Design review of an antibody Fv against a stage 0 sporulation protein A homolog

The target was a stage 0 sporulation protein A homolog from Eubacteriales, possibly a single domain of it.

Target sequence: MNILTWDGLADIDSFHGERVMIIDDNEINLEVMQTIFNDFGLHTDAFVSGQKALESYQNSEPFSYQFILIDLNLYGMDGYDIAKFIRSADRQDSKEIPIYAVTANLLPSAKMKATECEMNGYVDKPVNYAALLEMIHSVLGV

Starting Fv, with heavy and light chain residues marked H: and L: below, target residues unprefixed, and each chain numbered sequentially: VH: DVKLQESGGGLVQPGGSLKLSCAASGFTFSNFAMSWVRQTPEKRLEWVAYISKRSSKTYYPDTVKGRFTISRDNAKNTLYLQMNSLKEDTAMYYCARVTILFVGEKGFDVWGAGTTVTVSS VL: DIQMTQSPSSLSASLGGKVTITCKASQDIDDHLAWYQHKPGKGPRLLIHYAAFRQPGIPSRFSGSGSGRDYSFSISNLEPEDIATYYCLQSYNPFTFGGGTKLEIK

Folding the sequences together gives this model.
């Protein structure tokens, strides 16, 4: 057990409109996460469709999206393909945007695939929102 | 641009004291836990102190516990390390910003260039 | 305390080549392992965390793998800017760096 525990250290400050993208084909999960993120001051764009998410990314200004969460269990275009698409885009932020996978269990094979698709980390389900918001603060440097 | 700049290093006799400072800019200092990490003459890196963002918790390895005190002034965006009873503490001292990489994993994502402390008789 | 044994302590390689560095922990650290790059006159730079995930913007020629107690770090297609000392860090309890590996390029 690490003596520097997460639960005892969480202290959640509000964000200032930093734009984030969340992708999950479960509409209830998206609504819950978007509501919480927006309540803490994030500007959250939520997508049930990978295609719609990629269209929004392509239409955005470079560095407008500052963080991306992708559920690995998507119907249709899977989360790994979404990450690969963003990483291959011919624009300034394609290699810089933090992309985190959302998963119930990161099995070794899923971890390997996520790293091969140039994802930067993961978020466990069920989501601990206090810990997630603190992590996002840290990752964004805000 | 995110920057950490250490100062206050120098030559000190065994048993002496020294206080290091680290100035932070380009980020909201009060939102981050901070740490000191040192590099010994043998080129080993050693973590030496941790302080939470509001100073409610501090941690030290046994090698410096009781001799070193980490502190911060969030109004001045400055981190400190008070070092007392100096002995085998010659090293380059780095100020480091603590990052939460995911739930359960911490690391150091921003470092200064370091300040040298030499303990010599 | 958790001990980290990093090897080799130094190595020399050709441009365009591949190198591999290992770290062994004295106990299972549950992938709480990071890799840092350190160049003279600068602070260390975080490259990889949780054994295998690259920080944003880190080129894919840097890679990490391993589990339990045994971890590896590789650099492929070596470039002149890769001349540095590399360190692993366990963050399972609380923080221990490996001894470092000095990389030189011929």
């Amino acid at each position: 057990m690490n003596i520097l525990t997460w639960d005892g250290l969480a202290d959640i400050d509000s964000f200032h409109g930093e734009r984030v993208m969340i992708i999950d084909d479960n509409e209830i999960n998206l609504e819950v996460m978007q509501t919480i993120f927006n309540d803490f001051g994030l500007h959250t764009d939520a997508f049930v469709s990978g295609q719609k998410a990629l269209e929004s990314y392509q239409n955005s200004e470079p560095f407008s999206y500052q963080f991306i969460l992708i559920d690995l269990n998507l119907y249709g275009m899977d989360g790994y393909d979404i990450a690969k698409f963003i990483r291959s885009a011919d624009r300034q932020d394609s290699k810089e945007i933090p992309i985190y996978a959302v998963t119930a269990n990161l099995l070794p094979s899923a971890k390997m695939k996520a790293t091969e698709c140039e994802m930067n980390g993961y978020v466990d389900k069920p989501v601990n929102y206090a810990a997630l918001l603190e992590m996002i603060h840290s990752v964004l440097g805000v | 641009d995110v920057k950490l700049q250490e100062s206050g290093g120098g030559l000190v006799q065994p048993g002496g004291s020294l206080k290091l400072s680290c100035a932070a800019s380009g980020f909201t200092f009060s939102n981050f836990a901070m740490s000191w990490v040192r590099q010994t003459p043998e080129k080993r890196l050693e973590w030496v102190a941790y302080i939470s963002k509001r100073s409610s918790k501090t941690y030290y390895p046994d090698t410096v516990k009781g001799r070193f005190t980490i502190s911060r002034d969030n109004a001045k965006n400055t981190l400190y390390l008070q070092m007392n009873s100096l002995k085998e503490d010659t090293a380059m001292y780095y100020c480091a910003r603590v990052t939460i990489l995911f739930v359960g994993e911490k690391g150091f994502d921003v470092w200064g260039a370091g300040t040298t402390v030499t303990v010599s008789s | 305390d958790i001990q980290m044994t990093q090897s080799p302590s130094s190595l020399s390689a050709s441009l365009g080549g591949k190198v591999t560095i290992t770290c062994k922990a004295s106990q299972d650290i549950d992938d709480h392992l990071a890799w840092y790059q350190h160049k003279p006159g600068k602070g260390p730079r975080l490259l990889i965390h949780y054994a295998a995930f690259r920080q944003p913007g880190i080129p894919s020629r840097f890679s990490g793998s391993g589990s339990g107690r045994d971890y590896s770090f590789s650099i492929s297609n070596l470039e002149p800017e890769d001349i540095a000392t590399y360190y692993c860090l366990q963050s399972y309890n609380p923080f221990t760096f490996g001894g470092g590996t000095k990389l030189e390029i011929k």

All structures and outcomes here came from computational prediction, not measurement, and real binding may differ.

The first mutant carried L:Q55H in CDR-L2, where the glutamine only grazed the target's N120. It came out far behind the starting design in the prediction, so that design remained the reference. The model could not place the mutant with confidence. The neighbors L:R54 and L:P56 both contacted N120, so a rigid ring between them may have disturbed that stretch, although the glutamine's own faint contact did not explain so large a loss.

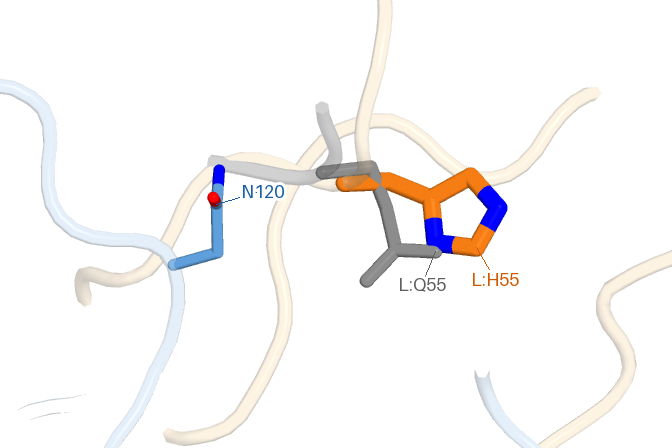
L:Q55H beside N120, with the mutant laid onto the earlier pose, the old side chain in gray, the new one in orange and the target in blue. These views use one predicted model apiece and draw its polar contacts as dashes; a bond that most other predictions lack is treated as absent in the text.

H:R97Y replaced an arginine at the base of CDR-H3 that just brushed G141. Computed binding was essentially unchanged, and the edit was not kept. The tyrosine found no lasting partner. Elsewhere, H:N31 traded V142 for D13 and H:T99 lost its hydrogen bond to S138, while H:Y59 bonded to the backbone of I3 and H:V103 met A131. These gains and losses may have roughly cancelled.

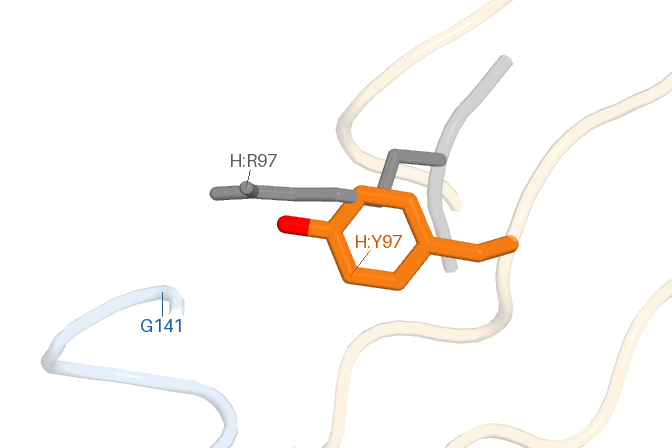
H:R97Y shown with the target's G141.

The next mutant combined H:R54M in CDR-H2 with H:V103A in CDR-H3. The arginine had formed salt bridges with D11 and D13, and the valine had lain at the edge of contact with W6 and A131. Computed binding fell sharply. No reliable binding arrangement emerged. Methionine cannot pair with acidic side chains as arginine does, but this mutant could not separate that loss from the effect of the smaller residue at H:103.

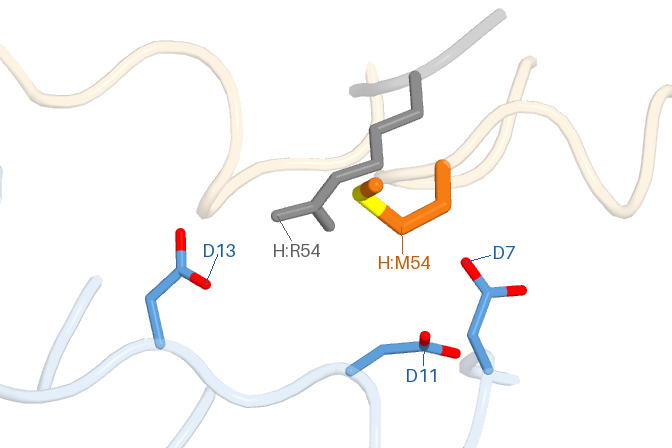
H:R54M shown with the target's D7, D11 and D13.

H:F32K changed a CDR-H1 phenylalanine that rested against S138, G141 and V142 at the target's C-terminal end. The edit was predicted to be damaging. The mutant's position on the target was uncertain, but a flexible, charged lysine was plausibly a poor substitute for a flat ring covering this largely uncharged patch.

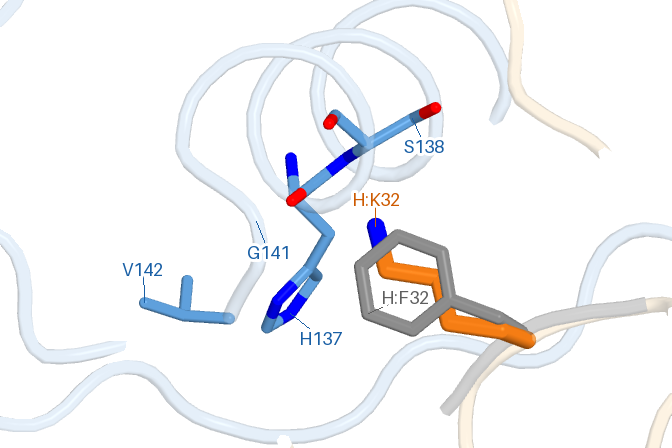
H:F32K near H137, S138, G141 and V142, with the mutant laid onto the earlier pose.

H:V103A was then tried alone, shortening the valine that skimmed W6 and A131. This mutant fell far behind the reference in the prediction. Again the model found no dependable placement. Such light contacts did not account for the drop, and the branched valine may instead have helped hold CDR-H3 in shape. Since this edit sufficed for a large loss, the earlier pairing gave no clear verdict on H:R54M.

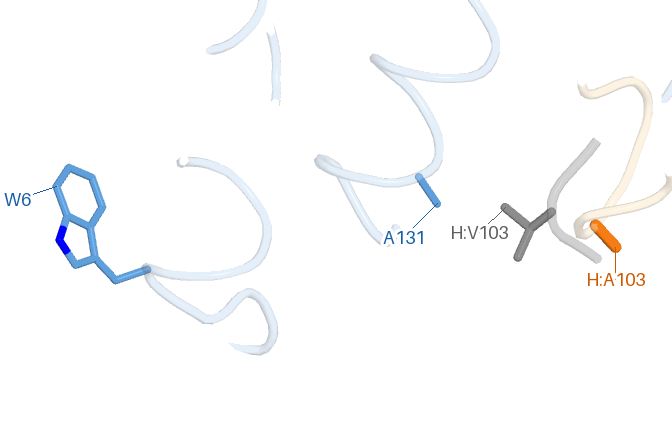
H:V103A shown with the target's W6 and A131.

H:I100V and H:F102P came together in CDR-H3. The isoleucine had lain against W6, E134 and M135, with its backbone hydrogen-bonded to S138, and the phenylalanine had leaned on Y122. Computed binding went up, and this mutant became the reference. The valine preserved the isoleucine's contacts, while the proline nestled against the target's Y100, G121, Y122 and M135. H:V103 now reached Y122 and H:N31 reached D13, although H:L101 lost its backbone bond to Y100 and L:P94 left I3. A compact proline may have fitted the hydrophobic surface between strands and helix better than the bulky phenyl ring, but this comparison could not credit either edit alone.

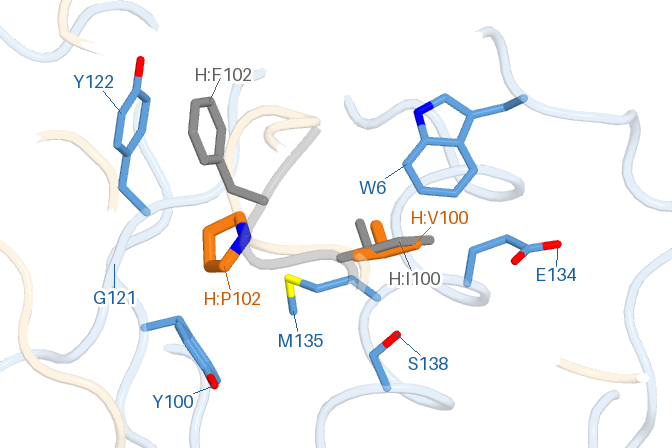
H:I100V and H:F102P among the target's W6, Y100, G121, Y122, E134, M135 and S138.

H:T99I altered a CDR-H3 threonine that had hydrogen-bonded to S138 in the starting design but made only glancing contact with it in the reference. The mutant came out ahead in the prediction and became the new reference. The isoleucine sat against S138. With the hydroxyl apparently no longer needed, a larger nonpolar side chain probably filled the space better while keeping threonine's branching near the backbone.

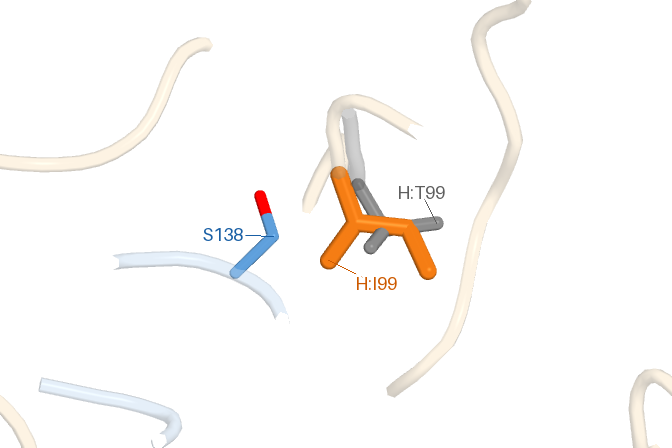
H:T99I shown with the target's S138.

H:V100G removed the side chain that lay against E134 and M135, at a position whose backbone bonded to S138. In the prediction, this mutant trailed the reference. Glycine kept the backbone bond but gave up the side-chain contacts. H:N31 also lost its bond to V142, while H:K53 picked up D7. The hydrogen bond alone seemed insufficient without nonpolar bulk against the helix, and glycine may also have loosened the loop.

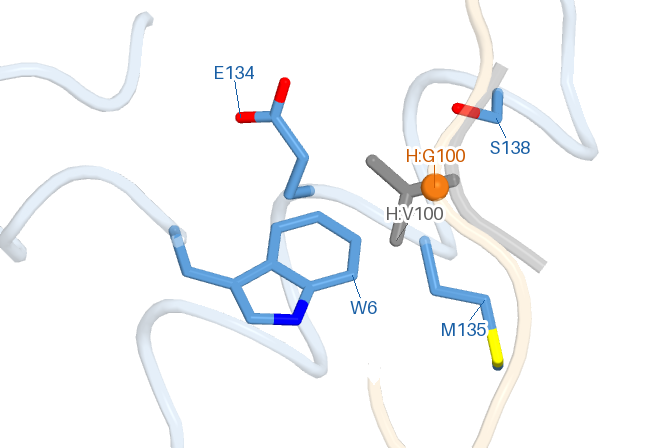
H:V100G shown with the target's W6, E134, M135 and S138.

Another mutant paired H:V100G with H:P102F, replacing both the valine against E134 and M135 and the proline against Y100, G121, Y122 and M135. The combination was predicted to be severely damaging. The model no longer settled on a convincing complex. Because the loss exceeded that of H:V100G alone, proline appeared preferable to phenylalanine at H:102, at least in this background, perhaps for both its fit and its restraint of the backbone.

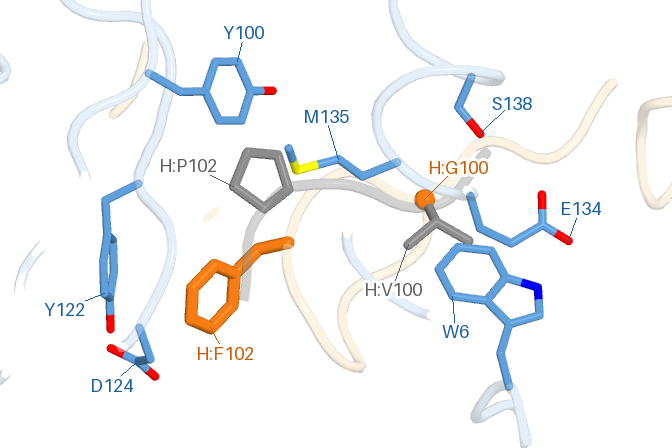
H:V100G and H:P102F among the target's W6, Y100, Y122, D124, E134, M135 and S138.

H:L101I swapped a CDR-H3 leucine, in only marginal contact with M135, for its isomer. Computed binding went down steeply. The isoleucine made no consistent contact with the target, and the contacts offered little explanation. Moving the branch closer to the backbone may have strained the local shape of the loop.

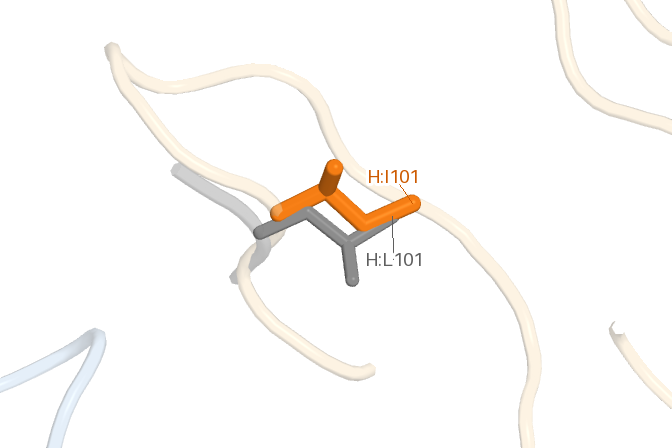
H:L101I, with no target residue close enough to be drawn.

H:R54S and H:K106V were tested together. The arginine had paired with D11 and D13, and the CDR-H3 lysine had lain against L4 near the target's N-terminus. The prediction put this mutant far behind. The serine held no stable contact, the valine touched M1 instead of L4, and H:P102 came away from Y122. Losing positive charge opposite the aspartates was a plausible cause, but so was shortening the lysine, and neither edit was isolated.

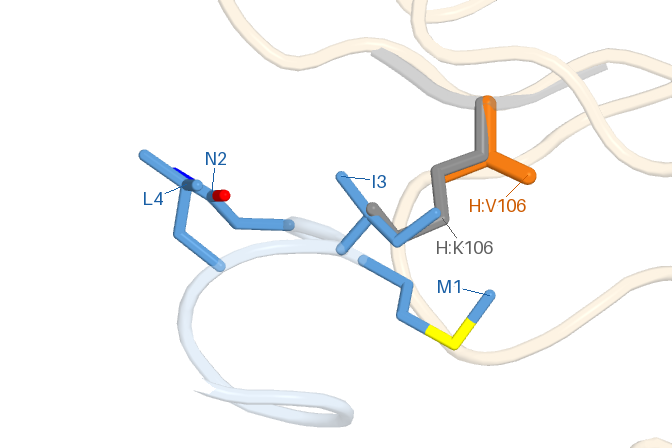
H:K106V shown with the target's M1, N2, I3 and L4.

H:I99L was combined with L:F53D. The isoleucine had rested on S138, while the CDR-L2 phenylalanine had covered a broad patch formed by L106, K111, A114, T115, N120, G121 and Y122. A large drop in computed binding followed. The Fv adopted a different pose, in which neither new residue kept hold of the target. Putting a small, charged aspartate in place of a well-surrounded aromatic ring seemed the likelier cause, though the leucine could have contributed.

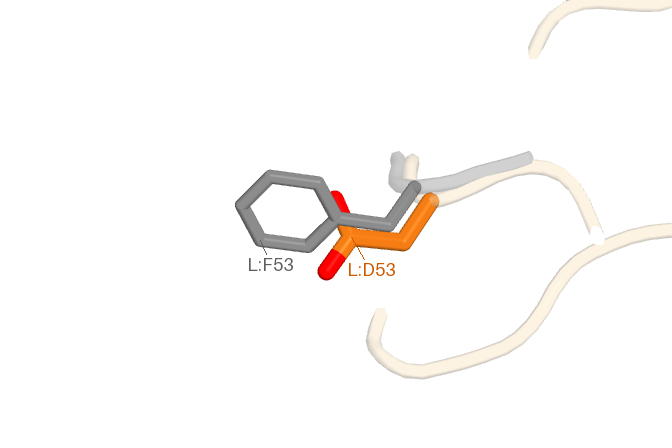
L:F53D, with the old binder laid onto the new pose and no target residue close enough to be drawn.

H:V100P replaced the valine that contacted E134 and M135 and bonded to S138 through its backbone. The edit was predicted to be highly damaging. The proline touched W6, A131 and E134, but the M135 contact and the backbone bond were gone. H:N31 also left V142 and H:F32 left G141, although H:D109 gained a bond to S138. Proline has no backbone NH to donate and restricts the chain's shape, either of which could explain why it fared worse than glycine, which had kept the bond.

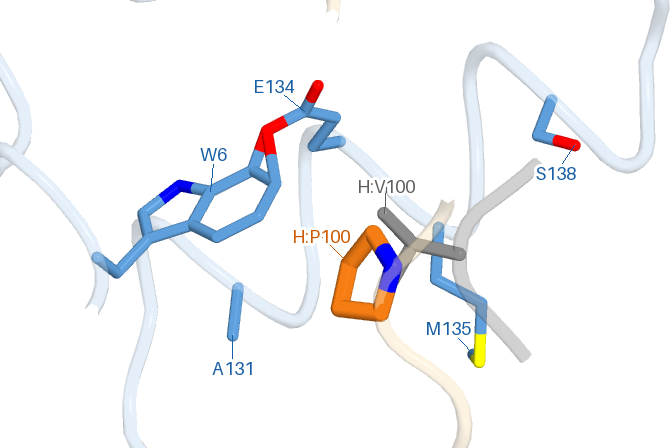
H:V100P shown with the target's W6, A131, E134, M135 and S138.

H:V103P changed the valine that, in the reference, lay against Y122. Computed binding rose sharply, and the mutant became the reference. The proline stayed on Y122, and the adjacent H:P102 gained V139 while releasing G121. H:F32 lost S138 and H:V100 lost E134, so added contact did not explain the gain. Consecutive prolines probably fixed the tip of CDR-H3 in a suitable shape, which would also fit the earlier loss with the less restrictive alanine.

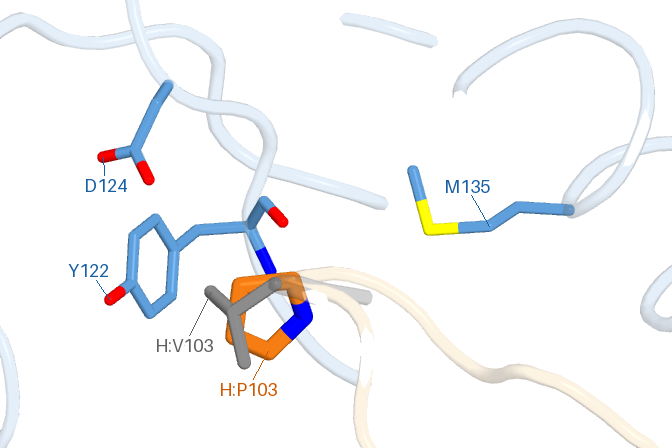
H:V103P shown with the target's Y122, D124 and M135.

That mutant was the best design overall and came out far ahead of the start in the prediction, with a confidently modelled interface. It carried H:T99I, H:I100V, H:F102P and H:V103P, all in CDR-H3.

Final sequence: VH: DVKLQESGGGLVQPGGSLKLSCAASGFTFSNFAMSWVRQTPEKRLEWVAYISKRSSKTYYPDTVKGRFTISRDNAKNTLYLQMNSLKEDTAMYYCARVIVLPPGEKGFDVWGAGTTVTVSS VL: DIQMTQSPSSLSASLGGKVTITCKASQDIDDHLAWYQHKPGKGPRLLIHYAAFRQPGIPSRFSGSGSGRDYSFSISNLEPEDIATYYCLQSYNPFTFGGGTKLEIK

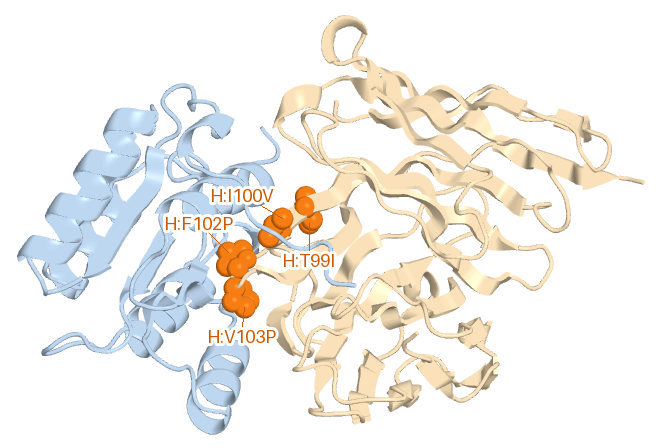
The whole final complex, with the target in pale blue, the binder in pale orange and the side chains that differ from the start as orange spheres.

For this target, the predictions favored a compact, nonpolar and probably rigid CDR-H3 spanning the C-terminal helix and the neighboring strands. That meant isoleucine at H:99 against S138, a branched hydrophobic residue at H:100 against W6 and M135 with its backbone bonded to S138, leucine at H:101, and prolines at H:102 and H:103 against Y100, M135, V139 and Y122. Around this core, the preferred design kept aromatic rings at H:F32 by the C-terminus and at L:Y50 and L:F53 by K111 and Y122. It also kept the salt bridge from L:D31 to K111 and the CDR-L2 contacts with N120, though the salt bridge was never tested. The case for H:R54 was weaker, since it was never edited alone and its salt bridges were absent from the final model.

The predictions disfavored glycine or proline at H:100, alanine at H:103, charge at H:32 and probably charge at L:53. They also argued against treating lightly contacting positions as free to change, since even L:Q55H and H:L101I brought large losses in computed binding.